Researcher: The target is a bacterial pyridoxamine 5'-phosphate oxidase N-terminal domain-containing protein.

Target sequence: MATWFEFAQAEPSLAQTGAGLLFQYGVGLAFLATIRKDGAPRLHPVCPVLSNDRLYVLIMPNSPKRLDLERDGRYALQAFPQDRPDSDEFYLNGKARLIDDPEIHTIVLSDAKHYASPNEILFELEIDRAMHTQWEGFGTPDYHSIHTIWIATETTE

Starting minibinder: HPLTPKEETRKNAAKNIEIANTIFGVFAELASNVDDPGSDPMFDAKDNLEFATKVIKVAQQLLKEVA

Modeller: Every structure and binding outcome here is a prediction from a modelled interface, not a measurement.

Researcher: What does I19P do in the binder's first helix?

Modeller: The starting design, our reference, has no reliable placement on the target, so I19's partners are unknown. The edit is predicted to be harmful. Proline lacks a backbone amide hydrogen and probably disturbs the helix.

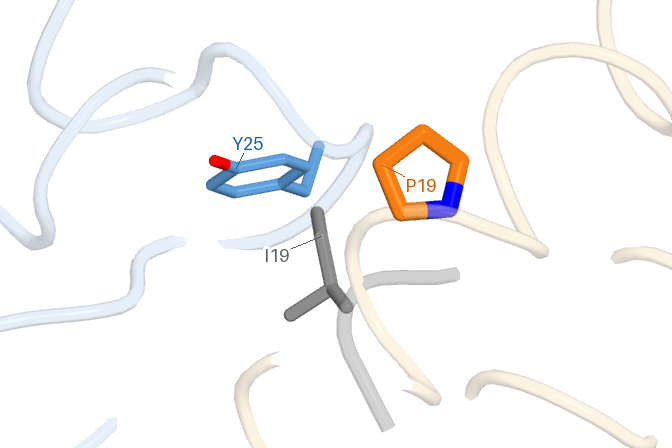
I19P near target Y25, with the old binder overlaid on the new pose, the old side chain gray, the new one orange and the target's residues blue. Each close-up shows one of several predicted models, with close polar atoms joined by dashes; the discussion ignores those that don't recur across predictions.

Researcher: And F51L, in the second helix?

Modeller: F51's contacts are equally uncertain. Computed binding goes down. Leucine stays hydrophobic but gives up the aromatic ring, whose broad surface may matter.

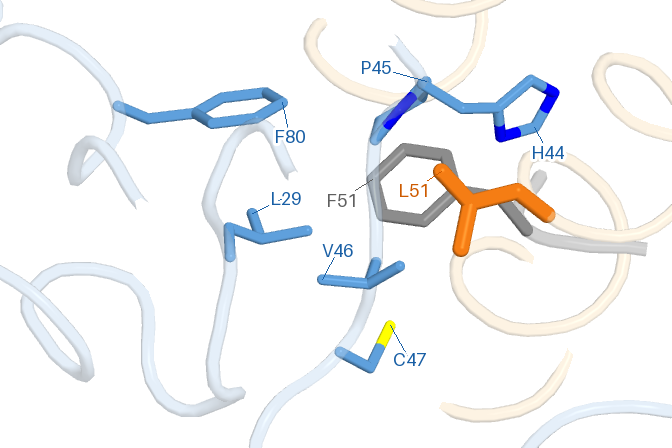
F51L with target L29, H44, P45, V46, C47 and F80.

Researcher: How about K15L, in the first helix?

Modeller: K15 has no assignable partner, and the edit is predicted to be harmful. It removes a positive charge, but the mutant's placement is too doubtful to show whether that is the cause.

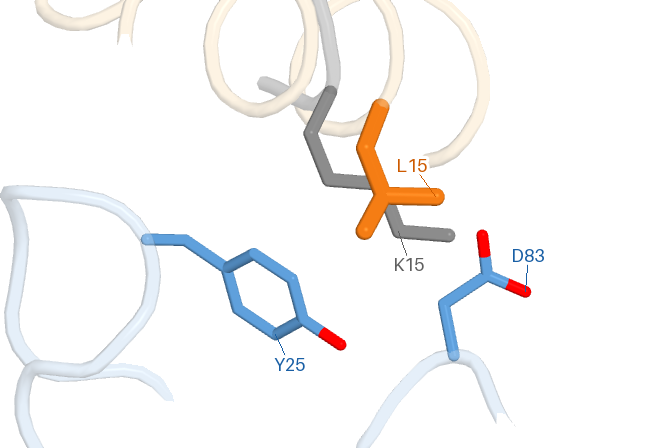
K15L beside target Y25 and D83.

Researcher: F43Y adds a hydroxyl to a ring on the second helix. What happens?

Modeller: What F43 touches is unclear. The edit is predicted to be harmless, with no real gain, and the pose remains uncertain. The reference keeps phenylalanine.

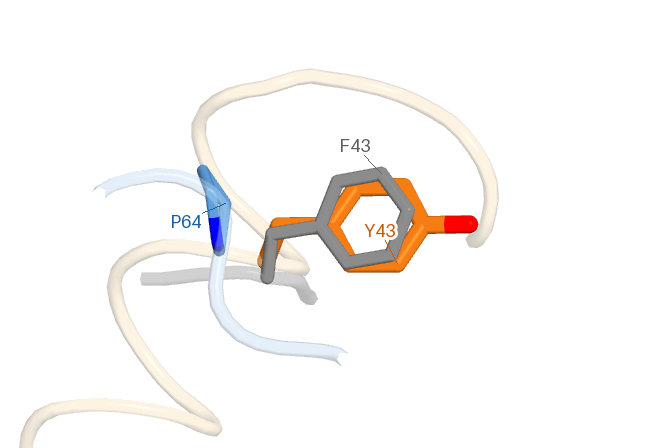
F43Y near target P64.

Researcher: What about D47F, one turn along?

Modeller: D47 cannot be placed against the target either. Computed binding goes down, again without a dependable pose. A bulky nonpolar ring may be a poor substitute for a small acid here.

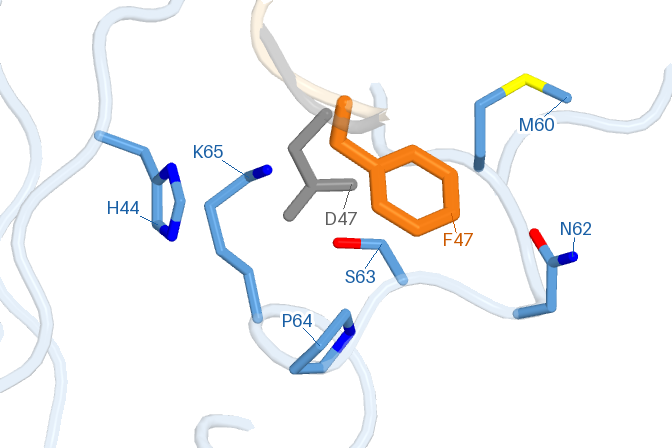
D47F among target H44, M60, S63 and K65.

Researcher: And D47Y?

Modeller: Replacing the same aspartate with tyrosine is also predicted to be harmful. No trustworthy contacts explain it, but a hydroxyl apparently does not make up for the added bulk or lost charge.

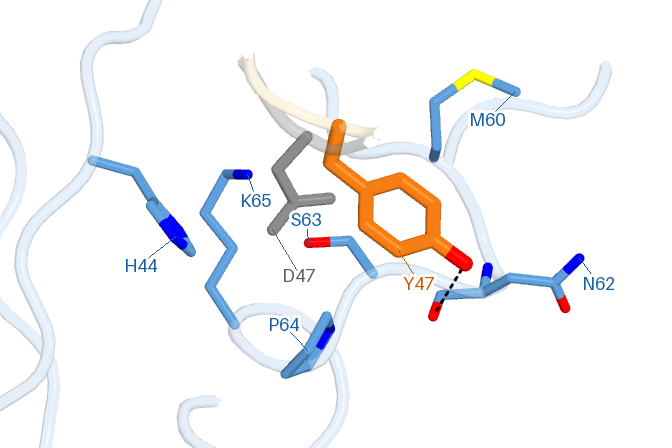
D47Y among target H44, M60, S63 and K65.

Researcher: What does K15G do?

Modeller: With K15's surroundings still unknown, computed binding goes down. Glycine can loosen a helix, but leucine also fares poorly, so losing the lysine may be the shared cause.

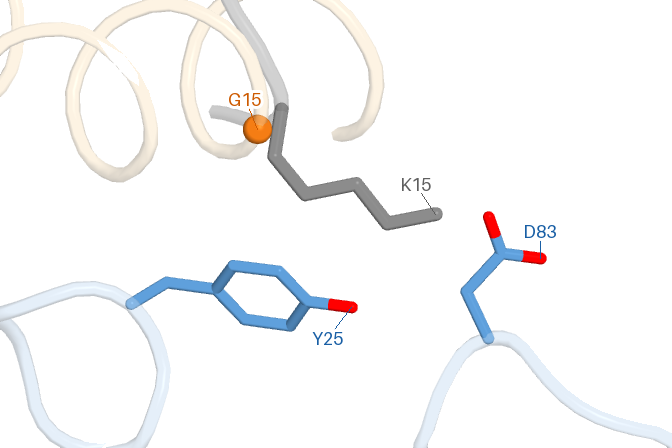
K15G beside target Y25 and D83.

Researcher: How does D47V/N48T fare?

Modeller: Neither of these second-helix neighbours has defined contacts, and the pair of edits is predicted to be harmful. Both new side chains branch near the backbone, which helices tend to dislike, and the acid is lost again. Their effects cannot be separated.

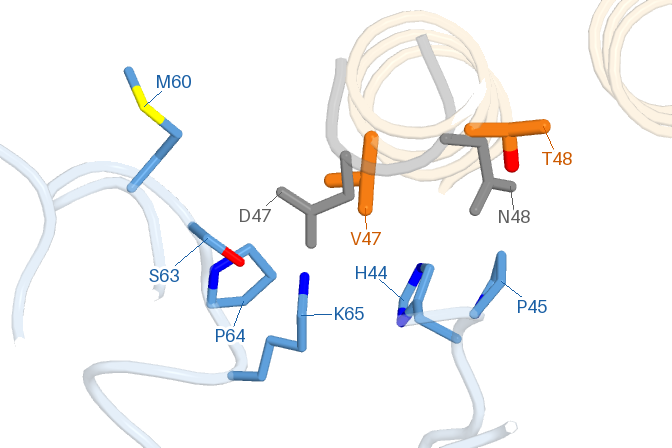
D47V/N48T with target H44, P45, S63 and K65.

Researcher: And K15R/F51R, with an arginine on each helix?

Modeller: The original partners are unresolved at both sites. Computed binding goes down, and the mutant finds no convincing placement. Position 15 keeps its charge while position 51 acquires one, but either edit could be responsible.

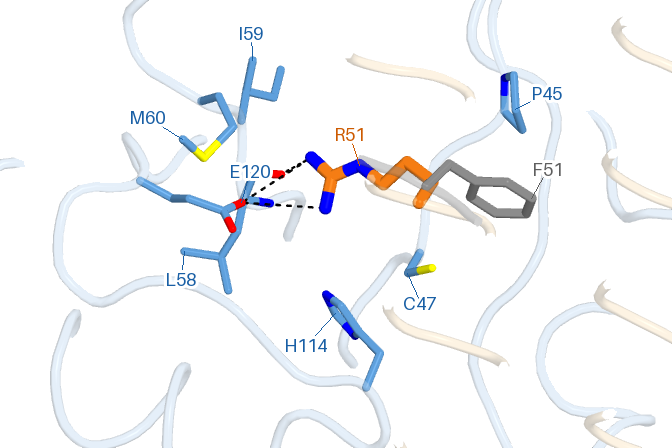
F51R with target P45, C47, M60, H114 and E120.

Researcher: What about L62Q, late in the second helix?

Modeller: L62 has no contacts that can be trusted. Computed binding goes up sharply, and this mutant becomes the reference. The binder now takes a well-defined pose, with Q62 hydrogen bonding to the backbone of target Y25. Leucine's side chain cannot make that bond, so the amide plausibly helps anchor the binder to this loop.

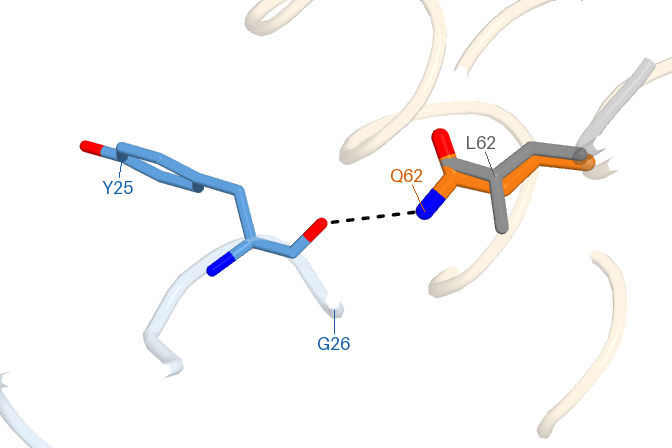
L62Q beside target Y25 and G26.

Researcher: With Q62 carried forward, what does I19Y do?

Modeller: I19 rests against target Y25. The edit is predicted to be harmful, even though Y19 keeps that contact and also reaches target L29 and F80. The contacts alone do not explain the loss.

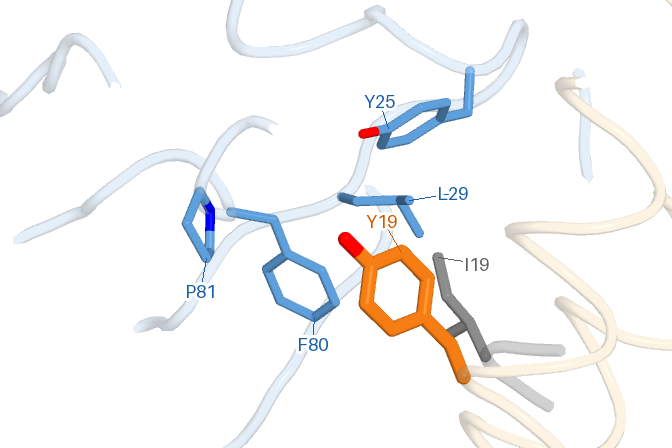
I19Y with target Y25, L29, F80 and P81.

Researcher: And K15W/E50N?

Modeller: K15 lies against target Y25 and forms a salt bridge with D83. E50, on the second helix, touches target M60 and sits near the like-charged E120. Computed binding goes down. W15 still meets Y25 and N50 still meets M60, but the bridge is gone. Binder I19 also shifts from target Y25 to F80, and binder N48 leaves target P45. Losing the bridge may outweigh any relief of repulsion, which would fit K15L and K15G, though neither edit is isolated here.

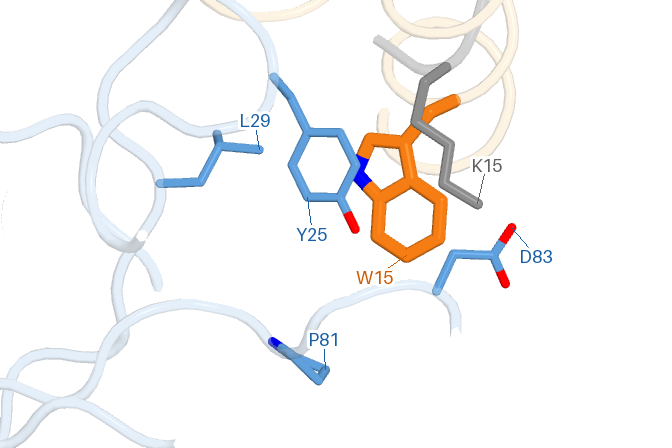
K15W with target Y25, L29, P81 and D83.

Researcher: K54D reverses a charge on the second helix. What follows?

Modeller: K54 touches target C47, hydrogen bonds to the backbone of L58 and pairs with E120. The reversal is predicted to be harmless, leaving things about level, so the reference stands. D54 trades those interactions for contact with target H114, while binder I19 picks up target F80. These gains may offset the losses, or the lysine may contribute little.

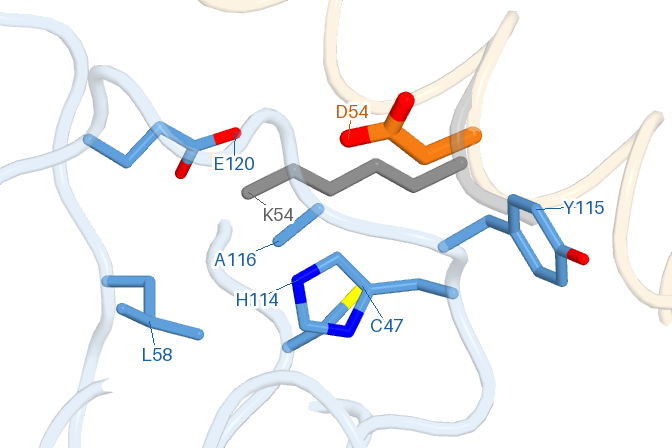
K54D with target C47, L58, H114 and E120.

Researcher: What about F43M/V55W, both on that helix?

Modeller: F43 leans on target P64, and V55 only grazes target L29 and C47. Computed binding goes down steeply, and the binder no longer has a reliable pose. Tryptophan may be too large for valine's space, although losing the ring at 43 could also contribute.

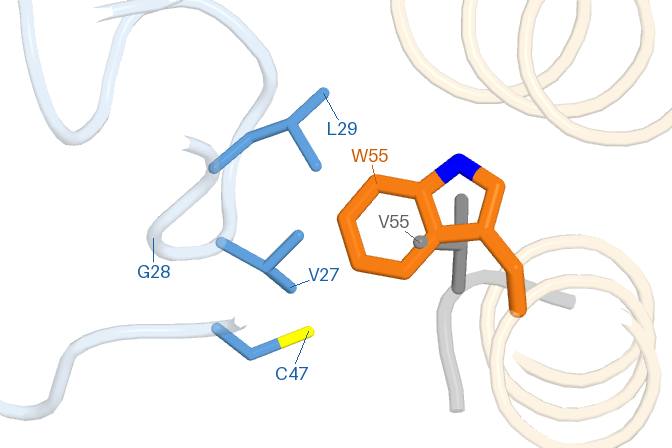
V55W with target V27, G28, L29 and C47.

Researcher: And N12I/D44G?

Modeller: N12, on the first helix, contacts target Y25, while D44, on the second, hydrogen bonds to target H44. Together the edits are predicted to be harmful. I12 stays on Y25, but G44 scarcely reaches H44. Binder I19 and I23 gain contact with target F80 and P45, respectively. The lost hydrogen bond and glycine's flexibility are plausible costs, but N12I may share the blame.

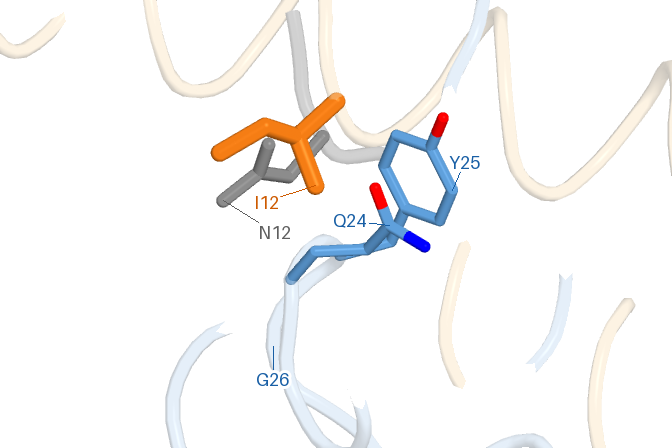
N12I beside target Q24, Y25 and G26.

Researcher: D40E lengthens an acid on the second helix. How does it fare?

Modeller: D40 forms a salt bridge with target R36. Computed binding goes up by a large margin, making this the reference. E40 keeps R36, adds a bridge to target R42 and rests on P64. Binder D44 also pairs with R42, F43 gains target N62 and I19 gains target F80, while binder N48 loses target P45. The extra methylene probably lets the acid reach further across this positive patch, with nearby contacts adjusting.

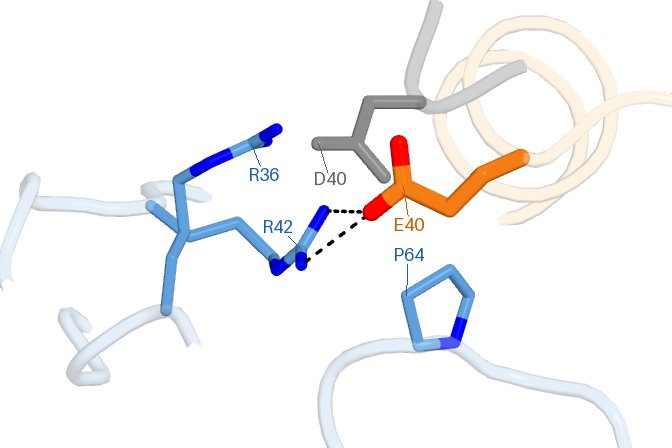
D40E with target R36, R42 and P64, the old binder overlaid on the new pose.

Researcher: On top of E40 and Q62, what does I23Y/I56Y do?

Modeller: I23, on the first helix, just brushes target P45, and I56, on the second, has no consistent target contact. The pair is predicted to be helpful, and both edits enter the reference. Y23 lies against target P45 and F80, and binder D47 gains a hydrogen bond to target H44. Y56 still has no steady partner. The ring at 23 may cover this hydrophobic surface better, but no mutant separates the two edits.

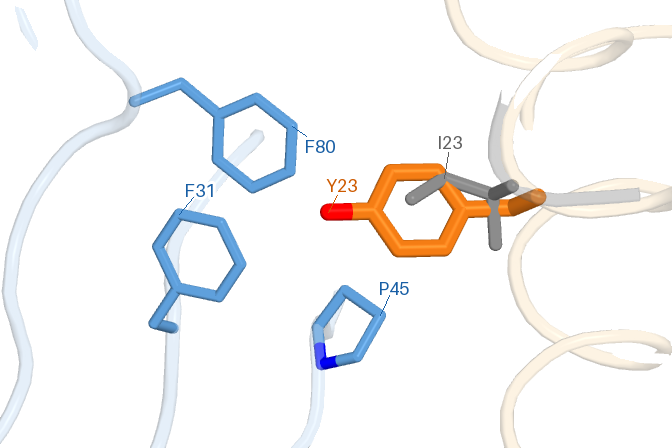
I23Y with target F31, P45 and F80.

Researcher: What does F43Y do in this background?

Modeller: F43 now sits against target N62 and P64. The edit is again predicted to be harmless, with essentially no change, so the reference keeps F43. Y43 meets the same residues, suggesting that the ring supplies the contact and the hydroxyl adds little.

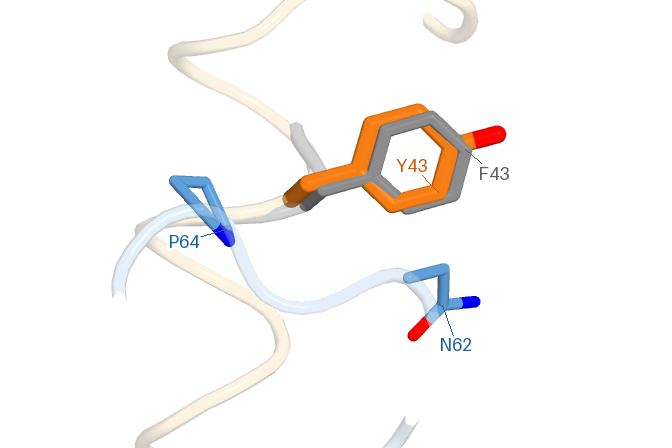
F43Y beside target N62 and P64.

Researcher: Which design ranks best overall?

Modeller: The one carrying I23Y/D40E/I56Y/L62Q. Its modelled interface is confident, and its predicted binding is far better than the starting design's.

Final sequence: HPLTPKEETRKNAAKNIEIANTYFGVFAELASNVDDPGSEPMFDAKDNLEFATKVYKVAQQQLKEVA

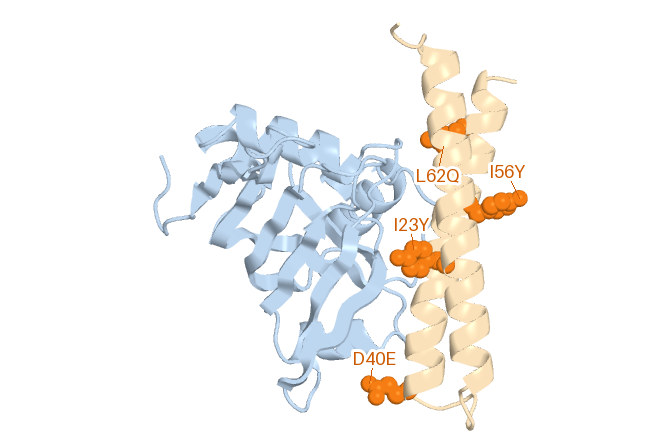
The whole final complex, with the target pale blue, the binder pale orange and side chains that differ from the start as orange spheres.

Researcher: So what does this target want from a binder?

Modeller: The predictions favor polar anchors on either side of a hydrophobic centre. The clearest gains come from glutamine at binder position 62, bonding to the backbone of target Y25, and glutamate at 40, long enough to reach target R36 and R42. Nearby, they favor keeping the binder's small acids: D44 engages target R42 and H44, and D47 engages target H44, S63 and K65.

In the centre, they favor aromatic rings. Binder F51 covers target L29, P45, V46, C47 and F80, and binder Y23 joins it on P45 and F80, though its benefit is seen only alongside Y56. Binder N12, K15, N16 and I19 gather around target Y25, with the lysine also pairing with target D83. There is some freedom at binder position 43, which accepts phenylalanine or tyrosine, and at 54, which tolerates aspartate.

The predictions argue against proline or tyrosine at 19, leucine or glycine at 15, leucine at 51 and aromatic rings at 47. Tryptophan at 55 and glycine at 44 also look worth avoiding, although each appears only with another edit.